Target, a DUF192 domain-containing protein from Elusimicrobiota: MKCTLKRTGEVLAKEVEIANTYFTRLKGLMFRRGLEPGKGLLLDPCPQIHTCFMRFNIDAVFFNKDGLVLYVAEQMKPWRFGRFVRGSRYTLELPGGTLAGRVKKGDEVLLS

Starting design, a 67-residue minibinder: SREEEAEILEYLAEGGRADDEAEFVTRLAAVLAKFRGREESEEVNAEIKREAIEVAREVIRRSLEEQ

The predicted pose of the binder on its target:
């Protein structure tokens, strides 16, 4: 599964892993040494994230069931308790620096 | 501290015992639930870190005692 920015066609992640159970959503990327460029983790459902026990920074895109981006956190450091994002169905976690300002609230993303 | 955090990360990352990971995740969820609705802040982050590390210590300690 991949995620693209609809406005430009840019691929945000080529290989998206899905975390759709209580355990996998909570574990997320904990303990991992990194996340390869082009990879991402989709948390479903997920209006709020944490970076407890993380070893690297992440970029996070929060969007609703229709793909509308509601909030973006770039370079989120380990040991952070993120904000609750009202209306968010999904959170896509990417290696820190992947977004580089390309995605803003109000943009649309496509999972395919 | 830093060395202790690294040891905890390696133990849990390598799986330890399957039951340890499941217990840890369950107890971490309880810690995070205490802070649901709280605004982001350095204080909240620090409190969560302290509690999360303590949960990890307890899970590891218990696992080692069972051997």
């Amino acid at each position: 599964m991949k995620c693209t920015l609809k406005r430009t066609g840019e691929v945000l992640a080529k290989e998206v892993e899905i975390a759709n159970t209580y355990f996998t959503r909570l574990k997320g990327l904990m303990f991992r040494r990194g996340l390869e460029p082009g990879k991402g983790l989709l948390l479903d459902p997920c209006p709020q994230i944490h970076t407890c026990f993380m070893r690297f920074n992440i970029d996070a895109v929060f969007f609703n069931k229709d793909g509308l981006v509601l909030y973006v956190a770039e370079q989120m450091k380990p040991w952070r308790f993120g904000r609750f994002v009202r209306g968010s169905r999904y959170t896509l976690e990417l290696p820190g620096g992947t977004l580089a300002g390309r995605v803003k609230k109000g943009d649309e993303v496509l999972l395919s | 501290s830093r060395e202790e955090e690294a040891e905890i990360l390696e133990y849990l990352a390598e799986g330890g015992r399957a039951d340890d990971e499941a217990e840890f995740v369950t107890r971490l969820a309880a810690v995070l639930a205490k802070f649901r609705g709280r605004e982001e802040s350095e204080e909240v982050n620090a409190e969560i870190k302290r509690e999360a590390i303590e949960v990890a210590r307890e899970v590891i300690r218990r696992s080692l005692e069972e051997q």

The site on the target combined helical residues (Tyr22, Phe23, Leu26, Lys27) with loops bearing Met30, Phe31, His50, Cys52, Phe53, Trp79 and Phe81. Arg33, Arg55 and Arg80 added positive charge to this largely aromatic surface, which the binder met with three helices. All structures and binding effects described here were computed, not measured.

## Round 1: Ile53Leu

A script chose each replacement and applied it to the best design so far, called the reference. With Ile53Leu, predicted affinity stayed about the same. In binder helix 3, isoleucine had packed against target Trp79, and leucine reached target Phe53 as well. Binder Leu28 also gained Phe53, but Ile8 lost it and Ala52 lost Trp79. The isomer apparently just redistributed the packing, and the starting design remained the reference.

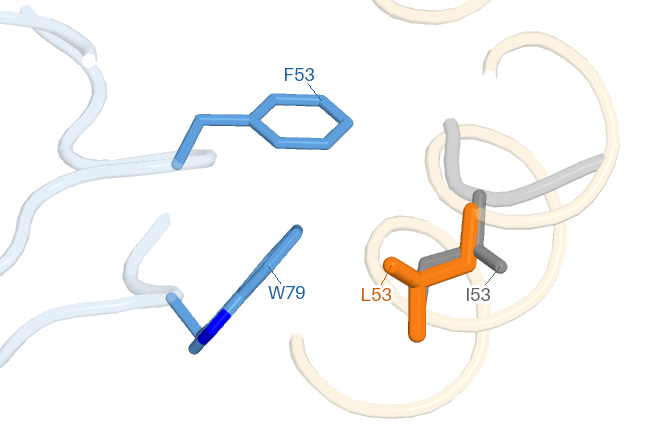
Ile53Leu beside target Phe53 and Trp79, with the old side chain gray, the new one orange and target residues blue. In every panel, a dashed line is a polar contact in that particular model; only those that persist from model to model count as bonds in the text.

## Round 2: Lys49Phe/Ala52Trp

Swapped into the reference, Lys49Phe/Ala52Trp impaired predicted binding. Both positions lay in helix 3, where Lys49 had rested on target Trp79 and Ala52 on Phe53 and Trp79. The variant could not be placed reliably on the target. Crowding by the new rings was plausible, but neither replacement could be singled out.

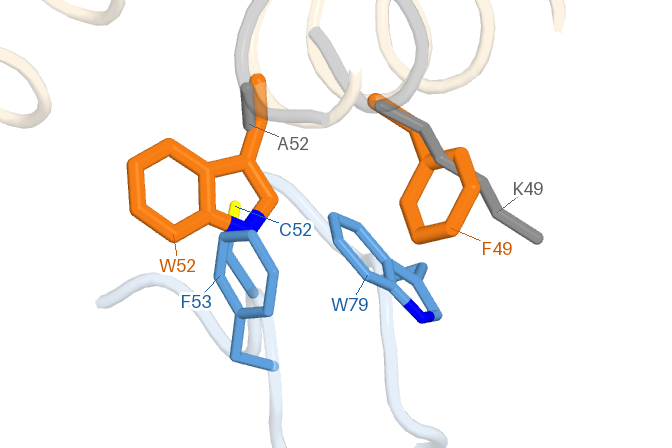
Lys49Phe/Ala52Trp laid onto the reference pose, near target Cys52, Phe53 and Trp79.

## Round 3: Lys49Ile

Benchmarked against the reference, Lys49Ile ranked far lower for predicted binding. Lysine can lay its long chain along a ring such as target Trp79 while keeping a charged tip exposed. Isoleucine is shorter, branched and uncharged, but with no dependable pose for the variant, it was unclear which difference mattered.

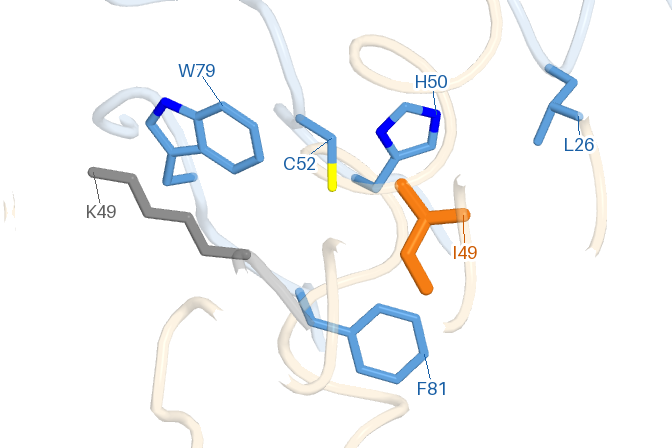
Lys49Ile laid onto the reference pose, near target Leu26, His50, Cys52, Trp79 and Phe81.

## Round 4: Lys49Met

Lys49Met was examined next, and modelled binding was greatly diminished. Methionine preserves a flexible, unbranched chain, yet the position of the binder was again uncertain. Since every variant at 49 had removed the amine, the charge may have mattered beside target Trp79, although only packing had been seen there.

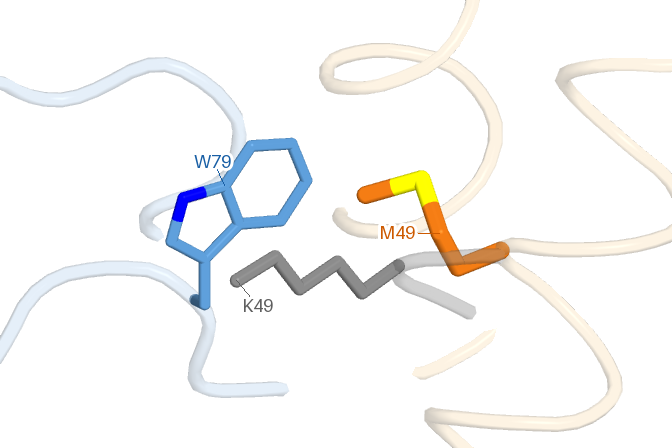
Lys49Met laid onto the reference pose, beside target Trp79.

## Round 5: Leu9Phe

With Leu9Phe, affinity was expected to stay roughly level. In helix 1, leucine and phenylalanine both packed against target Phe31, Phe53 and Arg55. The ring found no new partner, suggesting that leucine already covered this patch adequately, and the reference was unchanged.

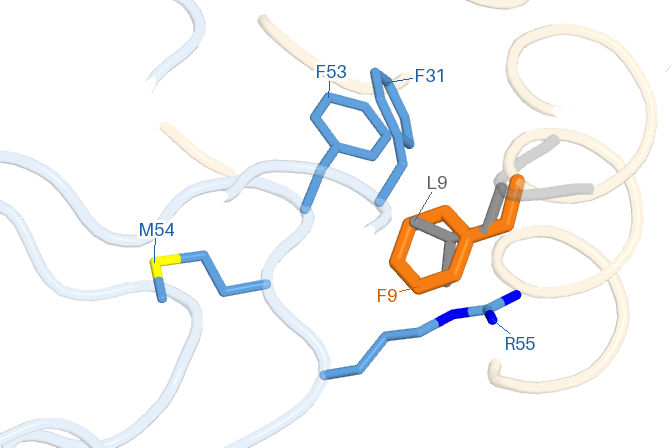
Leu9Phe among target Phe31, Phe53, Met54 and Arg55.

## Round 6: Ile48Phe

Introduced into the reference, Ile48Phe weakened predicted binding. Isoleucine in helix 3 had packed against target Phe81, whereas the variant yielded no trustworthy pose. A rigid ring may have been too large for the space, though no contacts were available to confirm this.

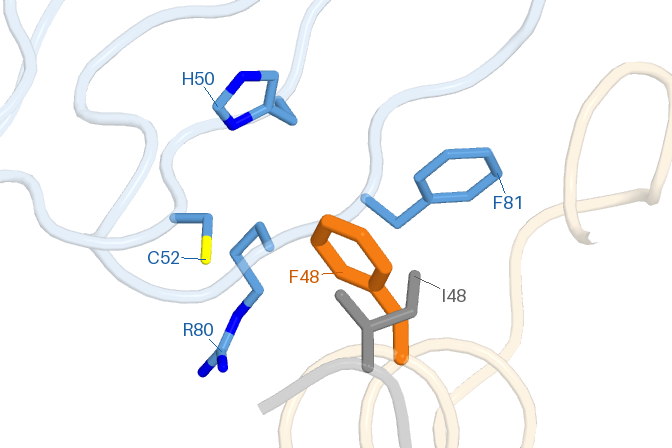
Ile48Phe near target His50, Cys52, Arg80 and Phe81.

## Round 7: Ala22Leu/Val25Leu

Compared with the reference, Ala22Leu/Val25Leu ranked higher for predicted binding. In helix 2, Ala22 had only grazed target Phe23, and leucine packed against it. Leu25 kept valine's contacts with target Phe23 and Leu26 and extended to Lys27. The longer side chains probably buried more of the target's helical surface. Their separate contributions were unknown, and both entered the new reference.

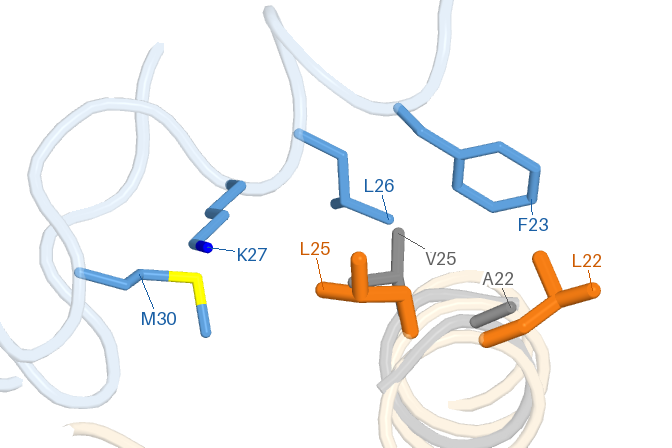
Ala22Leu/Val25Leu facing target Phe23, Leu26, Lys27 and Met30.

## Round 8: Thr26Ser/Leu32Met

Thr26Ser/Leu32Met left modelled binding essentially unaffected. In helix 2, serine merely brushed target Phe23, as threonine had. Met32 retained leucine's packing on target His50 and Phe81 and added Cys52. Gains elsewhere, including a hydrogen bond from the binder's Leu9 backbone to target Arg55, came with lost packing at binder Ala13 and Ala52. These conservative replacements seemed tolerated and were not carried forward.

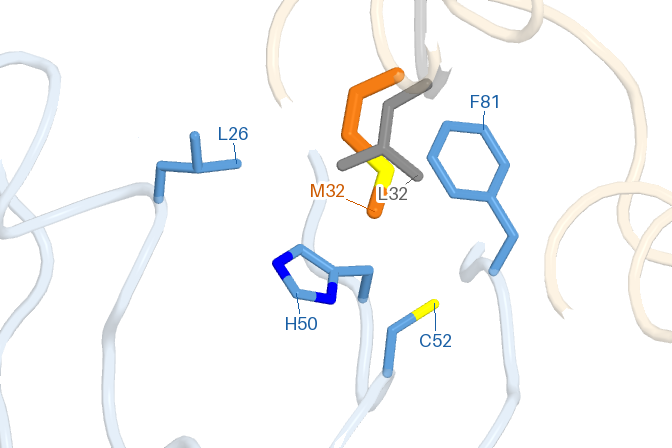
Leu32Met near target Leu26, His50, Cys52 and Phe81.

## Round 9: Leu12Phe

With Leu12Phe, affinity was predicted to increase. This helix 1 position packed against target Phe31 before and after, but a ring could offer a broader face to its aromatic partner. Binder Glu5 also began to pack on target Trp79 and hydrogen-bond to it, while Ala52 lost Phe53. The benefit may therefore have been partly indirect. Phe12 joined the reference.

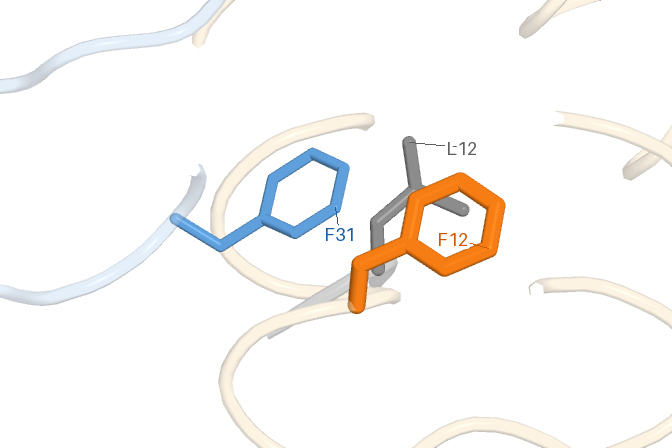
Leu12Phe beside target Phe31.

## Round 10: Ile8Trp/Ala56Trp

Placed in the reference, Ile8Trp/Ala56Trp severely impaired predicted binding. Ile8 in helix 1 had packed on target Phe53, but tryptophan made no lasting target contact. In helix 3, Trp56 reached target Phe31 and Phe53, where alanine had scarcely met Phe53. Binder Ile53 lost that ring as Ala52 regained it. Two bulky indoles may have been more than this region could accommodate.

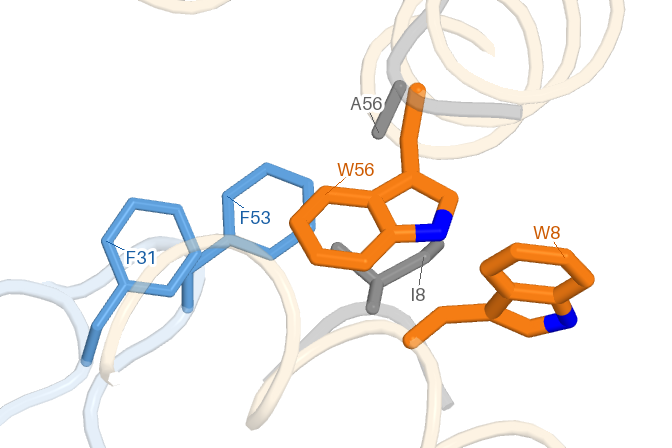
Ile8Trp/Ala56Trp near target Phe31 and Phe53.

## Round 11: Ile8Leu/Glu40Gln

Set against the reference, Ile8Leu/Glu40Gln ranked lower for predicted binding. Leu8 failed to hold isoleucine's contact with target Phe53, and binder Ile53 lost it too. In a binder loop, Glu40 had packed on target Phe81, whereas the neutral glutamine only skimmed Phe81, Gly82 and Arg83. Either loosened contact could have accounted for the decline.

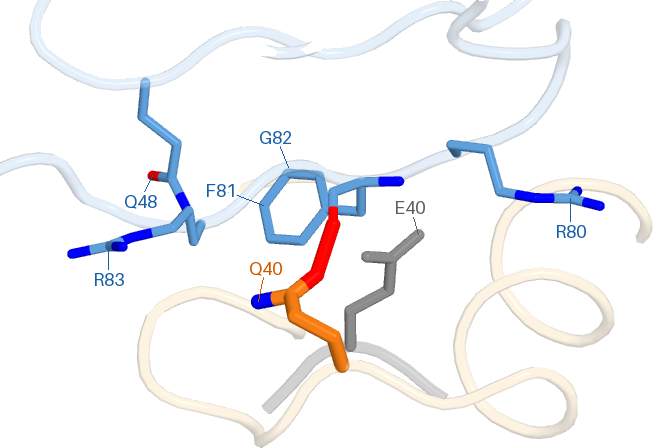
Glu40Gln near target Gln48, Arg80, Phe81, Gly82 and Arg83.

## Round 12: Arg38Val

Arg38Val had little effect on computed binding. Neither residue at this loop position made sustained contact with the target, which probably explained why so large a change in size and charge was tolerated. The reference kept arginine.

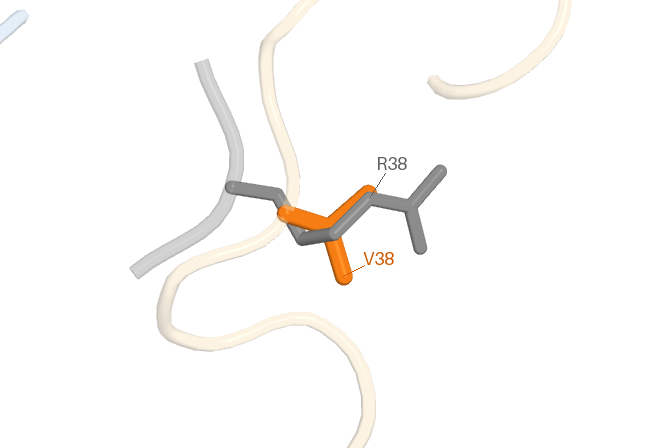
Arg38Val, with no target residue close enough to be drawn.

## Round 13: Leu32Phe/Phe35Ser

With Leu32Phe/Phe35Ser, affinity was expected to fall. In helix 2, Phe32 added target Leu26 and Cys52 to leucine's partners, His50 and Phe81. Ser35 gave up phenylalanine's marginal touch on Phe81, and binder Glu5 lost its hold on target Trp79. Wider contact at position 32 thus did not secure a better design, though the responsible replacement was not isolated.

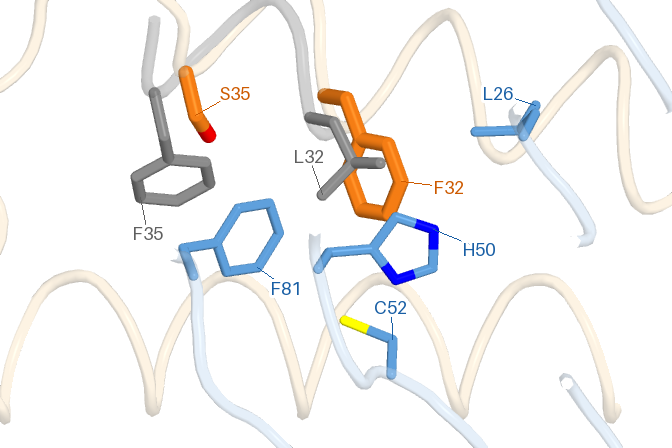
Leu32Phe/Phe35Ser near target Leu26, His50, Cys52 and Phe81.

## Round 14: Ile8Met/Ala29Arg

Swapped into the reference, Ile8Met/Ala29Arg reduced predicted binding. Met8 still packed on target Phe53, while Arg29 in helix 2 kept alanine's packing on target Tyr22 and added a hydrogen bond to it. The contacts did not explain the loss. Ordering two flexible side chains may have carried a cost.

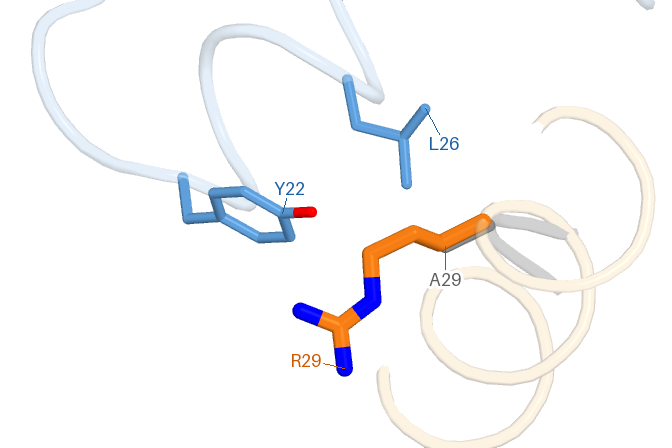
Ala29Arg near target Tyr22 and Leu26.

## Round 15: Leu28Phe

Benchmarked against the reference, Leu28Phe ranked higher for predicted binding. From helix 2, leucine had packed only on target Met30. Phenylalanine kept that contact and reached target Leu26, His50 and Cys52, while binder Ala52 regained Phe53. The ring appeared to fill a largely nonpolar space that leucine had left open, and this variant became the reference.

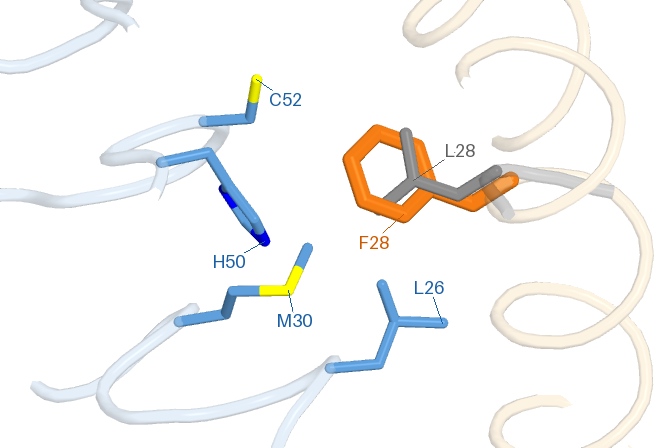
Leu28Phe among target Leu26, Met30, His50 and Cys52.

## Round 16: Leu32Gln

Leu32Gln sharply diminished modelled binding. Glutamine packed on target Phe81 as leucine had, but burying a polar amide beside a ring probably cost favorable contacts with water. Binder Glu5 lost target Trp79, and Glu14 lost a salt bridge to target Arg33. New contacts from binder Asn45 and Ile48 evidently did not compensate.

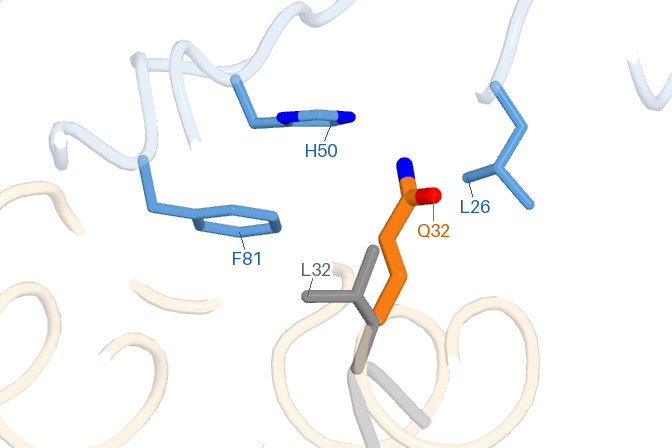
Leu32Gln near target Leu26, His50 and Phe81.

## Round 17: Glu5Met/Ala52Pro

With Glu5Met/Ala52Pro, affinity was predicted to drop steeply. Met5 in helix 1 packed on target Phe53 and Trp79 but lacked glutamate's hydrogen bond to Trp79. Pro52 kept Phe53 and lost Trp79, and since proline has no backbone amide hydrogen, it may have distorted helix 3. The Glu14 salt bridge and binder Glu40's contacts with target Phe81 also disappeared. Either replacement could have unsettled the interface.

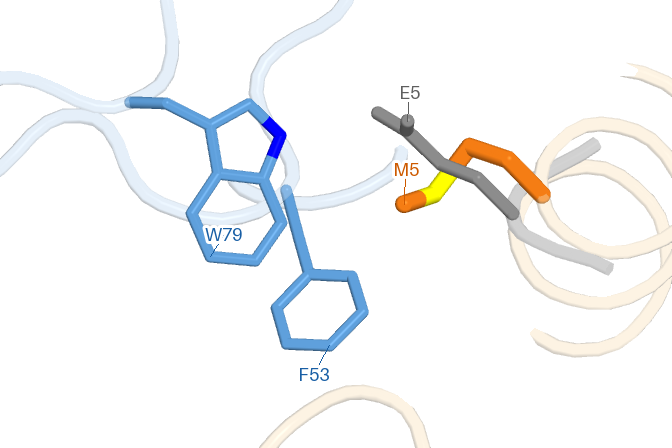
Glu5Met beside target Phe53 and Trp79.

## Round 18: Ile53Leu

Introduced into the updated reference, Ile53Leu again left predicted binding about the same. Isoleucine now packed on target Phe53, and leucine added Trp79. Binder Leu25, Phe28 and Ala56 gained packing, while Asn45 lost target Phe81. The isomers appeared interchangeable in both backgrounds, and isoleucine stayed.

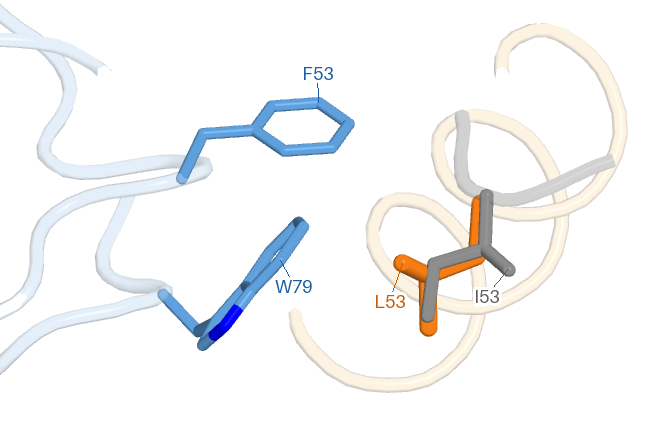
Ile53Leu beside target Phe53 and Trp79.

## Round 19: Glu5Arg/Glu21Ile

Relative to the reference, Glu5Arg/Glu21Ile ranked far lower for predicted binding. Arg5 packed on target Trp79 without the hydrogen bond. In helix 2, Glu21 had formed a salt bridge with target Lys27, whereas isoleucine made no stable contact. Binder Glu14 and Glu40 lost their partners as well. Removing two acids and adding a base probably suited this positively charged site poorly.

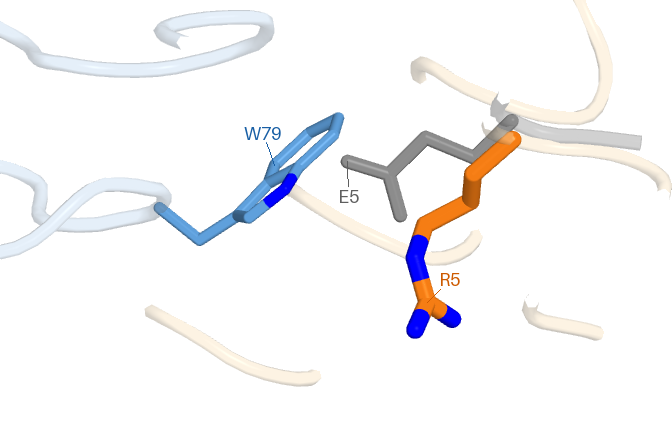
Glu5Arg beside target Trp79.

## The resulting design

The best design was that of round 15, carrying Leu12Phe/Ala22Leu/Val25Leu/Leu28Phe. It ranked far above the starting design for predicted binding, and its interface was modelled with confidence.

Final sequence: SREEEAEILEYFAEGGRADDELEFLTRFAAVLAKFRGREESEEVNAEIKREAIEVAREVIRRSLEEQ

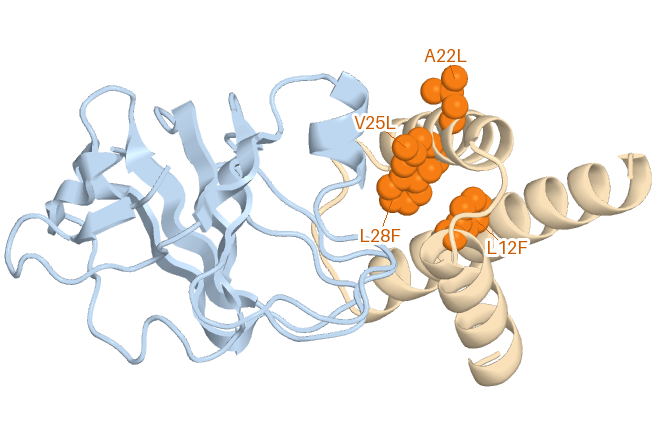
The final complex, with the target pale blue, the binder pale orange and the side chains that differ from the start as orange spheres.

## What the target asked of a binder

The predictions favored a hydrophobic center with selectively enlarged side chains. They preferred phenylalanine at binder position 12, against target Phe31, and at 28, among target Leu26, Met30, His50 and Cys52. Leucines at 22 and 25, tested together, covered the target helix around Phe23. Binder Leu9 and Phe24 lay on target Phe31 and Phe53, and aliphatic Leu32 and Ile48 on target Phe81.

Around this center, the predictions favored keeping Lys49 beside target Trp79. The binder's glutamates also had polar partners: Glu5 with Trp79, Glu10 with Arg33 and Arg55, Glu14 with Arg33, Glu21 with Lys27, and Glu40 with the Phe81 backbone, although none was tested alone.

The clearest things to avoid were a hydrophobic replacement for Lys49, a ring at 48 and a polar amide at 32. Designs that replaced Ile8 or Ala52 also fared worse, always alongside another change. Added bulk or an extra hydrogen bond was not sufficient in itself, and the favored designs extended nonpolar packing while preserving the charged residues around it.